# Editing an antibody Fv against a DUF433 domain-containing protein

The target was a DUF433 domain-containing protein from the Bacteroidota/Chlorobiota group.

Target sequence (residues cited without a prefix): MTARQSIQIDPEVLGGTPVFSGTRVAIQTLFDYLETSSLNDFLEGYPSVSREQAETVIELASKLLNTFSTEYEGVA

Starting Fv (H: for heavy and L: for light, each chain numbered sequentially): VH: QVQLQQSGAELMNPGASVKISCKSTGYTFTRYFIEWVKQRPGHGLEWMGEIYPGNGKTNHNEKFKGKAIFTADASSNTAYMELSSLTSEDSAVYYCARDDYSSGEGMAYWGQGTLVTVSA VL: DVLMTQTPLSLPVSLGDQASISCRSSQTPPPGQPEIFLEWYLQKPGQSPKLLIYKVSNRFSGVPDRVSGSGSGTDFTLKISRVEAEDLGVYYCFQILDITLTFGGGTKLEIK

Co-folded model of the target and the binder:
């Protein structure tokens, strides 16, 4: 599952806030929830979001962070 | 000038199927949920389910799984609901409505309703 | 499943009275859900429902300020401070809990 299949950015949905595709759930809600709870608890509270969608978003965030860290260190 | 225009009244035999249309104008059809709502004569409103035309994803009230199928055609800006195996319990007015979730304003725009009558 | 219980089922009033309609949800949102999507609709005979209130207390455009919503948790109230003829009809509350969307049973506001 690609990021495009998992995420939707639409100005007319929550003012252009990124959401999980086909849901009313903001991507930020997942990360806010994970600060104090588990992924399983999030998915139970937000059944419109599939595990695959949530895991894809988490994996994308990890890859972006690693890319930023690598490029920053390579500037020397 | 957001408008939802539904197909006309239907008189149906028991056991038949019917397909109701809901044509949208005045907004970007693929960016909003379309809700379907049932109202039997003398009864309240009952949410049946919804479709997101942007990707075709649907959610159902469990009561209507197996009874209603929701589809959307982005090329014609039209949502459809098909009801199968009709009985007298399906005699009702059926509404479509646009859910304005982006502003949080709910269902500000409704179709005019489609009366389905299933003969005894 | 979520049950939305409205009371009263029928509310007879005189014009100029204050009216109050209650809506109770059988389900509290899970911890960490910050937003309550609770709406109120008015339906007049032969017409489609009309949105009055969204997000518990926000009036939709064109709704007079004598109509107000309030509440929290599982208990919500719609109030009309001075009932006019245009306010008569059936009021429905509506709650959205992610993929569970539920109407209340309705309250008919009518003249005594």

All structures were generated computationally, and every effect on binding was predicted from them rather than measured.

## Round 1: H:Y32->N/H:K57->H

The starting Fv served as the first template and had no reliable placement on the target, so H:Y32 in CDR-H1 and H:K57 in CDR-H2 had no assignable partners. Changing them to asparagine and histidine left predicted affinity about level. The placement stayed uncertain, and neither edit was kept.

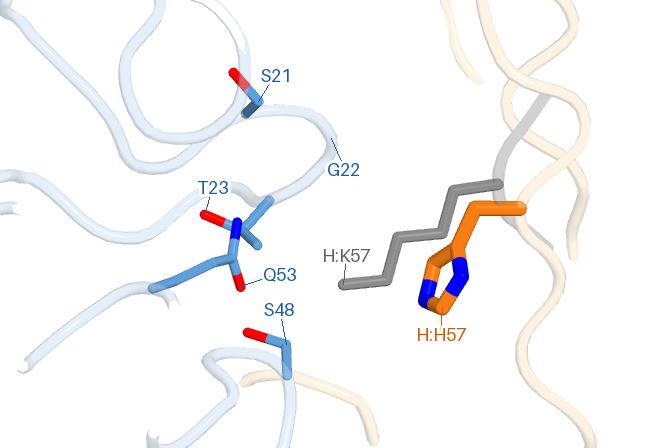
H:K57->H near target S21, G22, T23 and S48, with the old side chain gray, the new one orange and target residues blue. Dashes in these pictures mark polar contacts in a single prediction; the discussion ignores those that don't recur across predictions.

## Round 2: H:Y52->F

H:Y52 in CDR-H2, whose contacts were undefined, lost its hydroxyl but kept its ring. The variant performed much like the template in silico. Its binding mode was too uncertain to judge the hydroxyl's role, and tyrosine stayed.

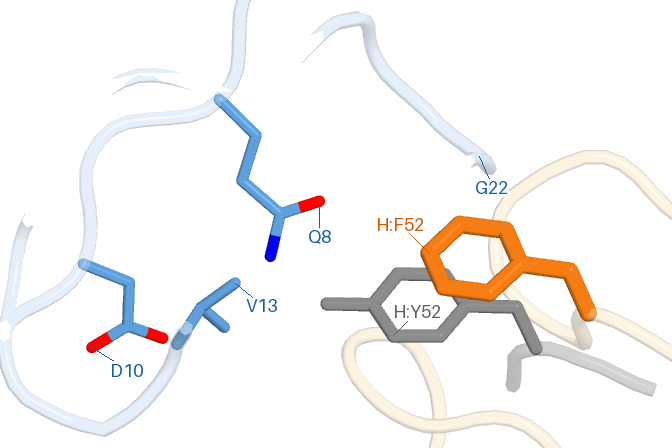
H:Y52->F with target Q8, D10, V13 and G22.

## Round 3: H:Y52->H/H:D99->I

Histidine replaced H:Y52, and hydrophobic isoleucine replaced acidic H:D99 in CDR-H3; neither original residue had established partners. The pair gave a predicted loss and was dropped. No dependable contacts emerged to explain it.

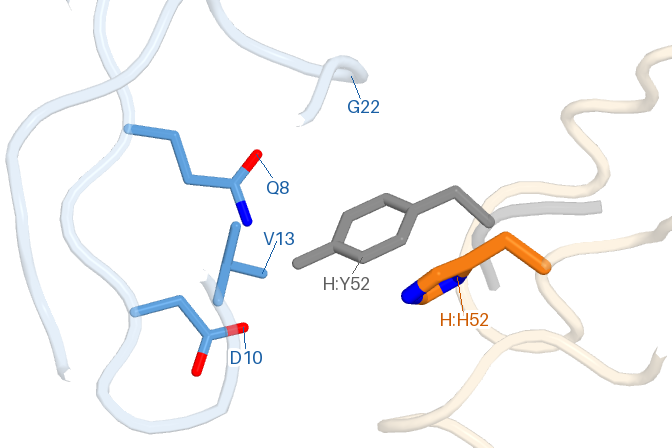
H:Y52->H beside target Q8, D10, V13 and G22.

## Round 4: H:S102->Y

Small, polar H:S102 in CDR-H3, with no assignable contacts, became a bulky tyrosine. Predicted binding was essentially unchanged. The added ring did not settle the Fv on the target, and the template was retained.

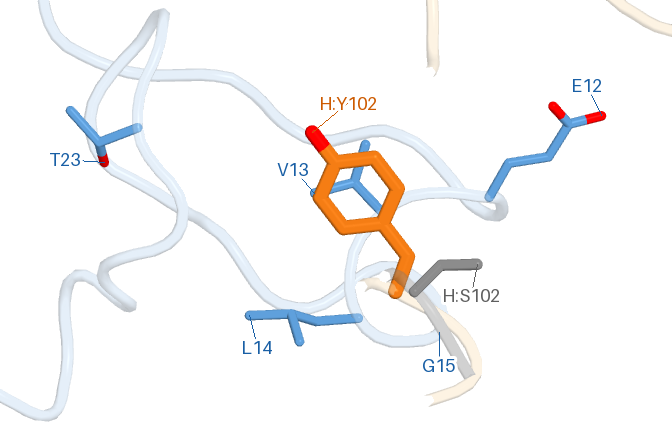
H:S102->Y with target E12, V13, L14, G15 and T23.

## Round 5: H:Y32->N/H:Y52->M

Two tyrosines with unresolved contacts, H:Y32 and H:Y52, gave way to a short amide and a flexible thioether. Neither a gain nor a loss was predicted. The complex remained poorly defined, so both edits were set aside.

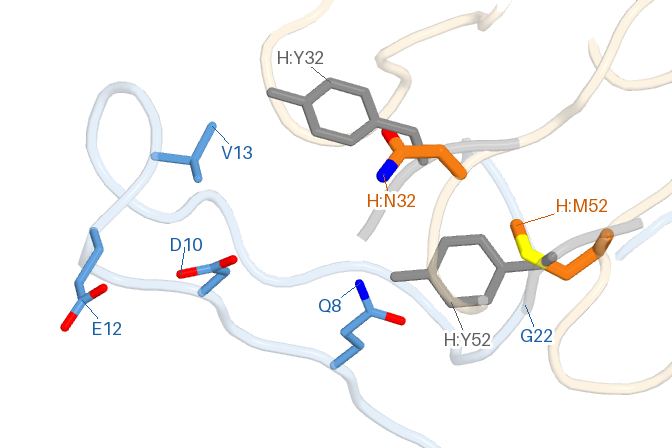
H:Y32->N/H:Y52->M near target Q8, D10, E12, V13 and G22.

## Round 6: H:R31->L/H:S102->V

Aliphatic side chains replaced H:R31 in CDR-H1 and H:S102, whose partners were unknown. Predicted affinity held roughly steady. The extra hydrophobic surface produced no convincing binding mode, and the template stood.

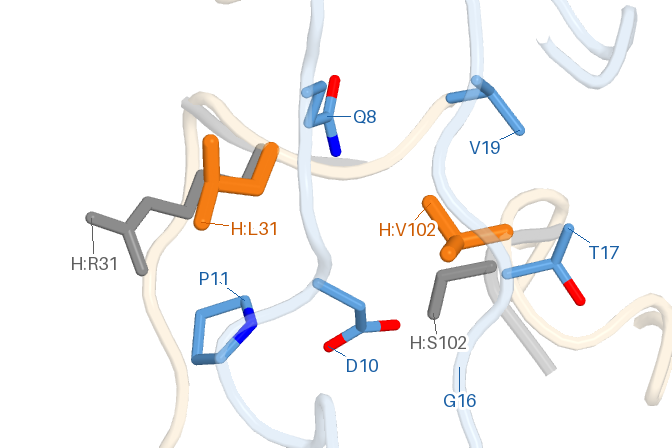
H:R31->L/H:S102->V near target Q8, D10, P11 and V19, with the old binder laid onto the new pose.

## Round 7: H:S102->M/L:P31->F

H:S102 became methionine, while L:P31 in CDR-L1 traded its backbone constraint for an aromatic ring. Neither had defined contacts beforehand. The variant roughly matched the template in silico, still lacked a reliable orientation and was not adopted.

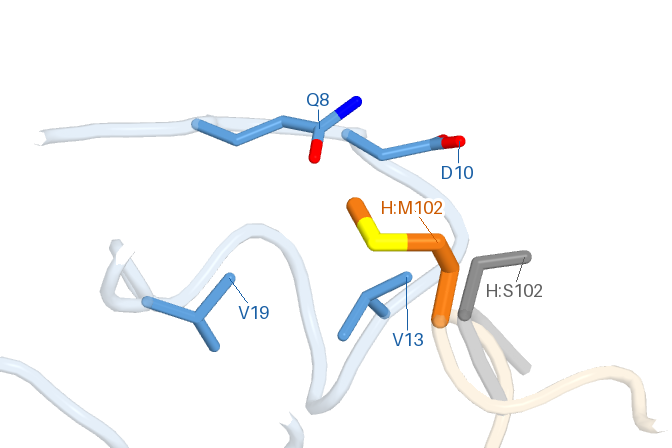
H:S102->M near target Q8, D10, V13 and V19, with the old binder laid onto the new pose.

## Round 8: H:D99->N/L:L101->F

These edits neutralized H:D99 and enlarged L:L101 in CDR-L3, both without established partners. Predicted affinity decreased, and the pair was discarded. The interface was again unresolved. As in round 3, the loss accompanied removal of the H:D99 charge, suggesting that the acid mattered, although neither round isolated it.

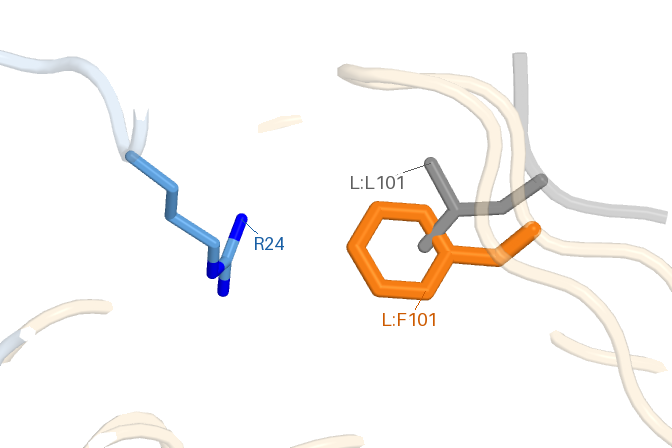
L:L101->F beside target R24.

## Round 9: L:G32->I

L:G32 in CDR-L1, which had no assignable contacts, acquired a branched hydrophobic side chain. This single edit was predicted to strengthen binding, and the variant became the template.

The Fv now adopted a defined pose. L:I32 rested against target D32 and Y33, while its backbone hydrogen-bonded to Y33 and Y46. Isoleucine probably supplied a nonpolar surface suited to this helical patch, and replacing flexible glycine may also have steadied the loop for those hydrogen bonds.

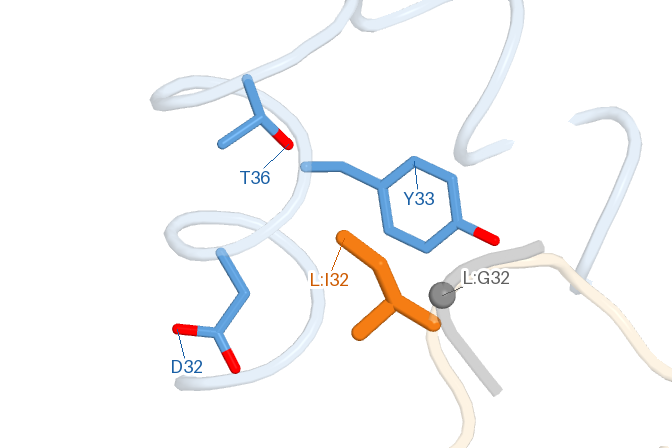
L:G32->I with target D32, Y33 and T36.

## Round 10: H:R31->K/L:P30->A

In the new template, H:R31 lay against D10 and formed a salt bridge with it, while L:P30 in CDR-L1 touched G45 and Y46. The lysine and alanine variant underperformed in silico and was dropped.

H:K31 preserved the salt bridge, but L:A30 made no persistent contact. Nearby, L:I32 lost its packing with D32 and its hydrogen bond to Y33, and L:P34 shifted from T29 to Y46. A new backbone hydrogen bond from L:D98 to R24 apparently did not compensate. Disturbance of CDR-L1 seemed the likelier cause, though the edits were not separated.

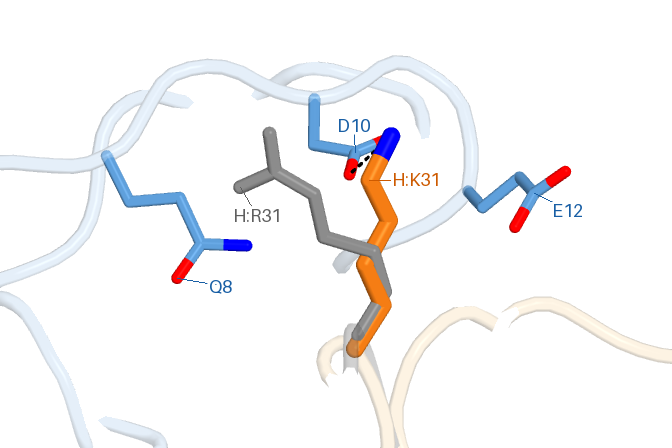
H:R31->K with target Q8, D10 and E12.

## Round 11: H:E35->D/H:Y101->D

H:E35 in CDR-H1 formed a salt bridge with R24. H:Y101 in CDR-H3 contacted V13 and R24, hydrogen-bonded to R24 and shared a backbone hydrogen bond with L14. Turning both into aspartate brought a large predicted loss.

The variant had no trustworthy pose and was discarded. The shorter acid at H:35 may have failed to reach R24, and losing the ring may have removed useful packing. Extra negative charge near that arginine was evidently insufficient.

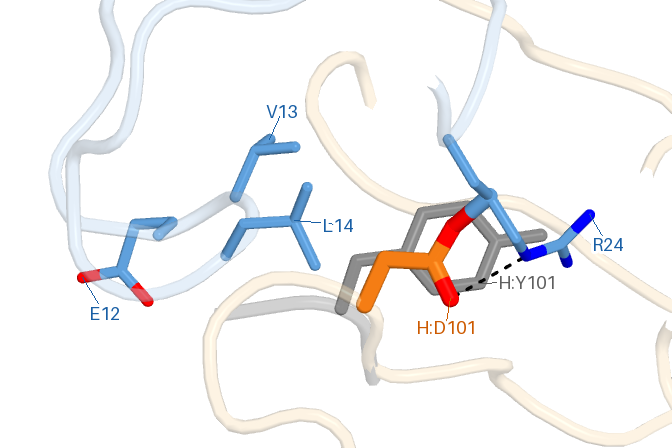
H:Y101->D near target E12, V13, L14 and R24.

## Round 12: H:Y101->P/H:S102->Y

Proline replaced H:Y101, the partner of V13, L14 and R24. Tyrosine replaced H:S102, which touched E12 and V13 and made backbone hydrogen bonds with E12 and G15. Predicted affinity increased, and both edits entered the template.

H:P101 leaned on R24, while H:Y102 spread across I9, D10, V13, G16 and T17. L:F37 also reached R24, though H:Y32 lost a hydrogen bond to E12. Broad aromatic packing seemed to outweigh the lost hydrogen bonds. Because H:S102->Y alone had been neutral in round 4, any benefit from it probably depended on the neighboring proline, on L:I32 or on both.

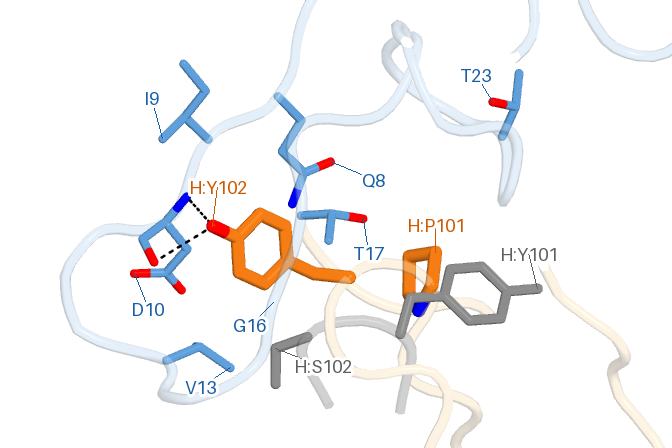
H:Y101->P/H:S102->Y near target I9, D10, V13, G16 and T17, with the old binder laid onto the new pose.

## Round 13: H:Y102->A/L:D98->M

H:Y102 covered the target loop around I9 and V13. L:D98 in CDR-L3 touched Y46, P47 and S48, hydrogen-bonding to both the backbone and side chain of S48. Substituting alanine and methionine was predicted to weaken binding sharply.

No dependable pose remained, and the template was kept. Alanine could not offer the ring's surface, and methionine is a poor substitute for a hydrogen-bonding carboxylate, so either edit might have driven the loss.

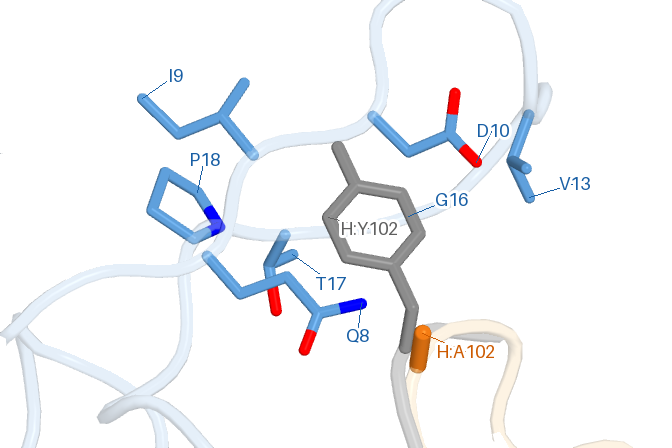
H:Y102->A near target I9, D10, V13, G16 and T17, with the variant laid onto the earlier design's pose.

## Round 14: L:I96->E/L:I99->H

Two CDR-L3 isoleucines became polar: L:I96, which lay against R24, and L:I99, which met P47 and S48. The variant underperformed by a wide margin in silico and was rejected.

L:E96 formed a salt bridge with R24, but L:H99 only grazed P47. Contacts from L:F37 to R24 and L:D98 to P47 disappeared, while H:Y32, H:F33 and L:L101 gained contacts with D10, G22 and R24, respectively. R24 already had an acidic partner, so another salt bridge may have added too little to repay the lost hydrophobic fit.

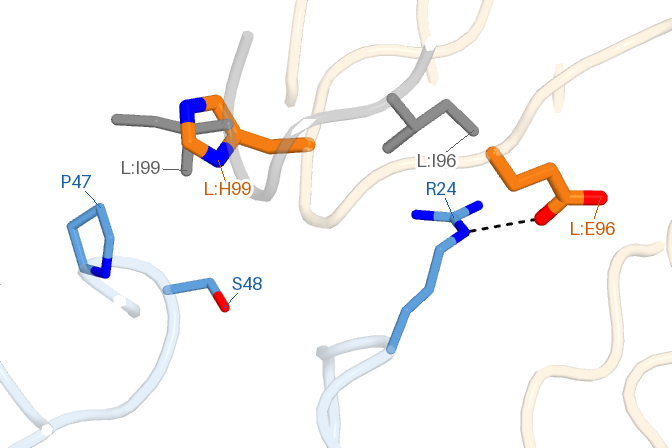
L:I96->E/L:I99->H with target R24, P47 and S48.

## Round 15: H:Y52->N/L:I99->S

H:Y52 hydrogen-bonded to Q8 and sat against G22, while L:I99 covered P47 and S48. With smaller polar residues at both sites, predicted affinity decreased steeply.

The pose became uncertain, and neither edit was kept. Asparagine may have been too short to replace tyrosine, and serine offered little surface for the P47 ring. This loss and the previous one both implicated L:I99 without isolating it.

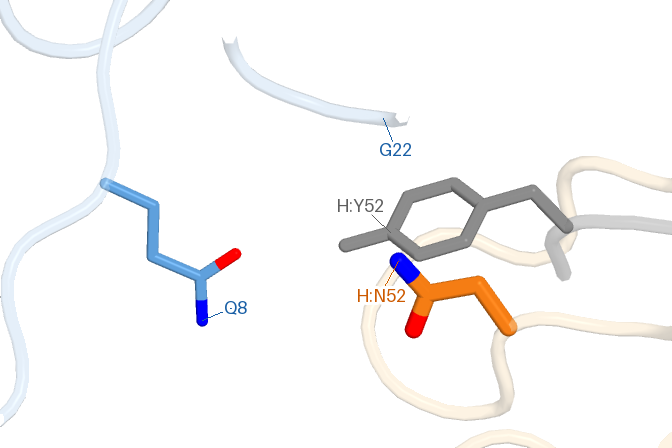
H:Y52->N beside target Q8 and G22.

## Round 16: H:Y27->M

H:Y27 in CDR-H1, which had no lasting contact with the target, became methionine. Predicted binding stayed about the same. Methionine likewise found no regular partner, consistent with a position outside the interface, and the template was unchanged.

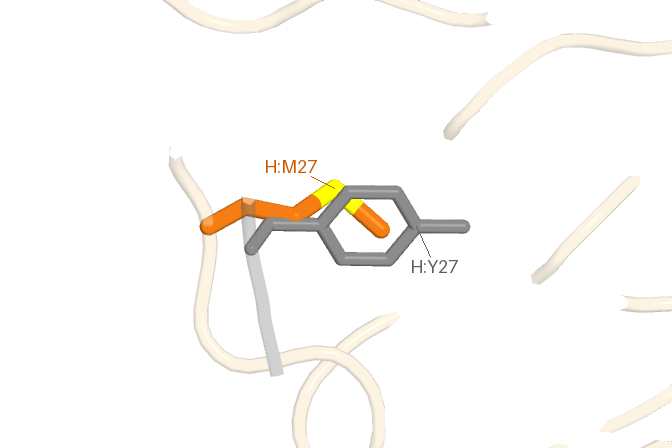
H:Y27->M, with no target residue close enough to be drawn.

## Round 17: H:D100->N/L:F37->R

H:D100 in CDR-H3, which had no consistent partner, became asparagine. L:F37 in CDR-L1, which rested on R24, became arginine. The pair yielded a predicted gain and was carried forward.

H:N100 just brushed D10, while H:Y32 gained hydrogen bonds to D10 and E12 and contact with P11. Removing a negative charge may have eased the approach to this acidic loop. L:R37, however, placed a positive charge near R24, a normally unfavorable pairing that did not explain the gain. Neither edit could be credited alone.

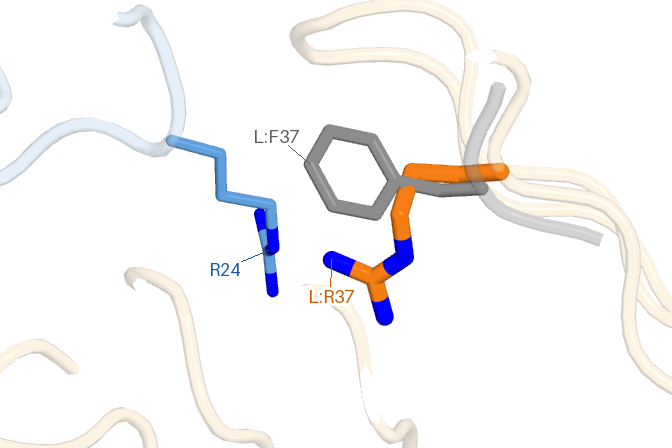
L:F37->R beside target R24.

## Round 18: H:Y102->I

In this template, H:Y102 contacted Q8, I9, D10, P11 and V19. Replacing it with isoleucine was predicted to weaken binding, so tyrosine stayed.

H:I102 kept those partners except P11. H:R31 lost its packing against Q8 and P11, and H:Y32 lost its hydrogen bond to D10, although new hydrogen bonds linked H:R31 to Q8 and H:K57 to S48. The longer aromatic side chain probably both covered the target loop better and supported the CDR-H1 contacts.

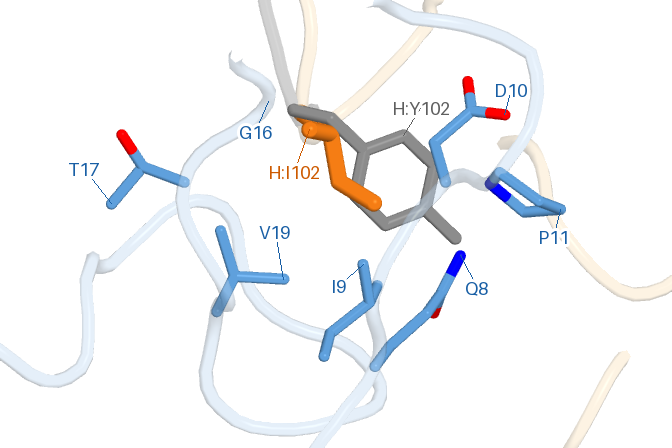
H:Y102->I with target Q8, I9, D10, P11 and V19.

## The final design

The round 17 template was the overall best and far outperformed the starting Fv in silico. It carried H:D100->N/H:Y101->P/H:S102->Y/L:G32->I/L:F37->R, and its interface was modelled with confidence.

Final sequence: VH: QVQLQQSGAELMNPGASVKISCKSTGYTFTRYFIEWVKQRPGHGLEWMGEIYPGNGKTNHNEKFKGKAIFTADASSNTAYMELSSLTSEDSAVYYCARDNPYSGEGMAYWGQGTLVTVSA VL: DVLMTQTPLSLPVSLGDQASISCRSSQTPPPIQPEIRLEWYLQKPGQSPKLLIYKVSNRFSGVPDRVSGSGSGTDFTLKISRVEAEDLGVYYCFQILDITLTFGGGTKLEIK

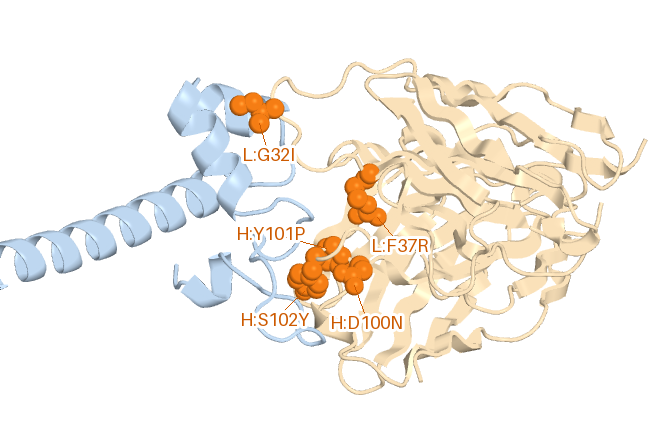
The whole final complex, with the target pale blue, the binder pale orange and side chains that differ from the start as orange spheres.

## What the predictions favored

The predictions favored surrounding target R24 with acids and nonpolar surface together. H:E35, H:E50 and H:D99 supplied salt bridges, while H:F33, H:P101 and L:I96 provided packing.

Along the Q8 to E12 loop, tyrosine was preferred over isoleucine at H:102. H:Y32 and H:Y52 combined packing with hydrogen bonds, H:R31 bonded to the I9 backbone, and H:R98 paired with E12. Neutral H:N100 was favored jointly with L:R37, whose separate value remained unknown.

On the light chain, isoleucine at L:32, facing target D32 and Y33, gave the only predicted gain traced to a single edit. The G45 to S48 stretch was met by rigid L:P30, hydrogen-bonding L:D98 and hydrophobic L:I99.

The changes to avoid were mostly inferred from paired edits. The predictions disfavored neutralizing H:D99, shortening H:E35, placing an acid at H:101 or L:96, shrinking H:Y102 or H:Y52, replacing L:P30 or L:D98, and making L:I99 polar.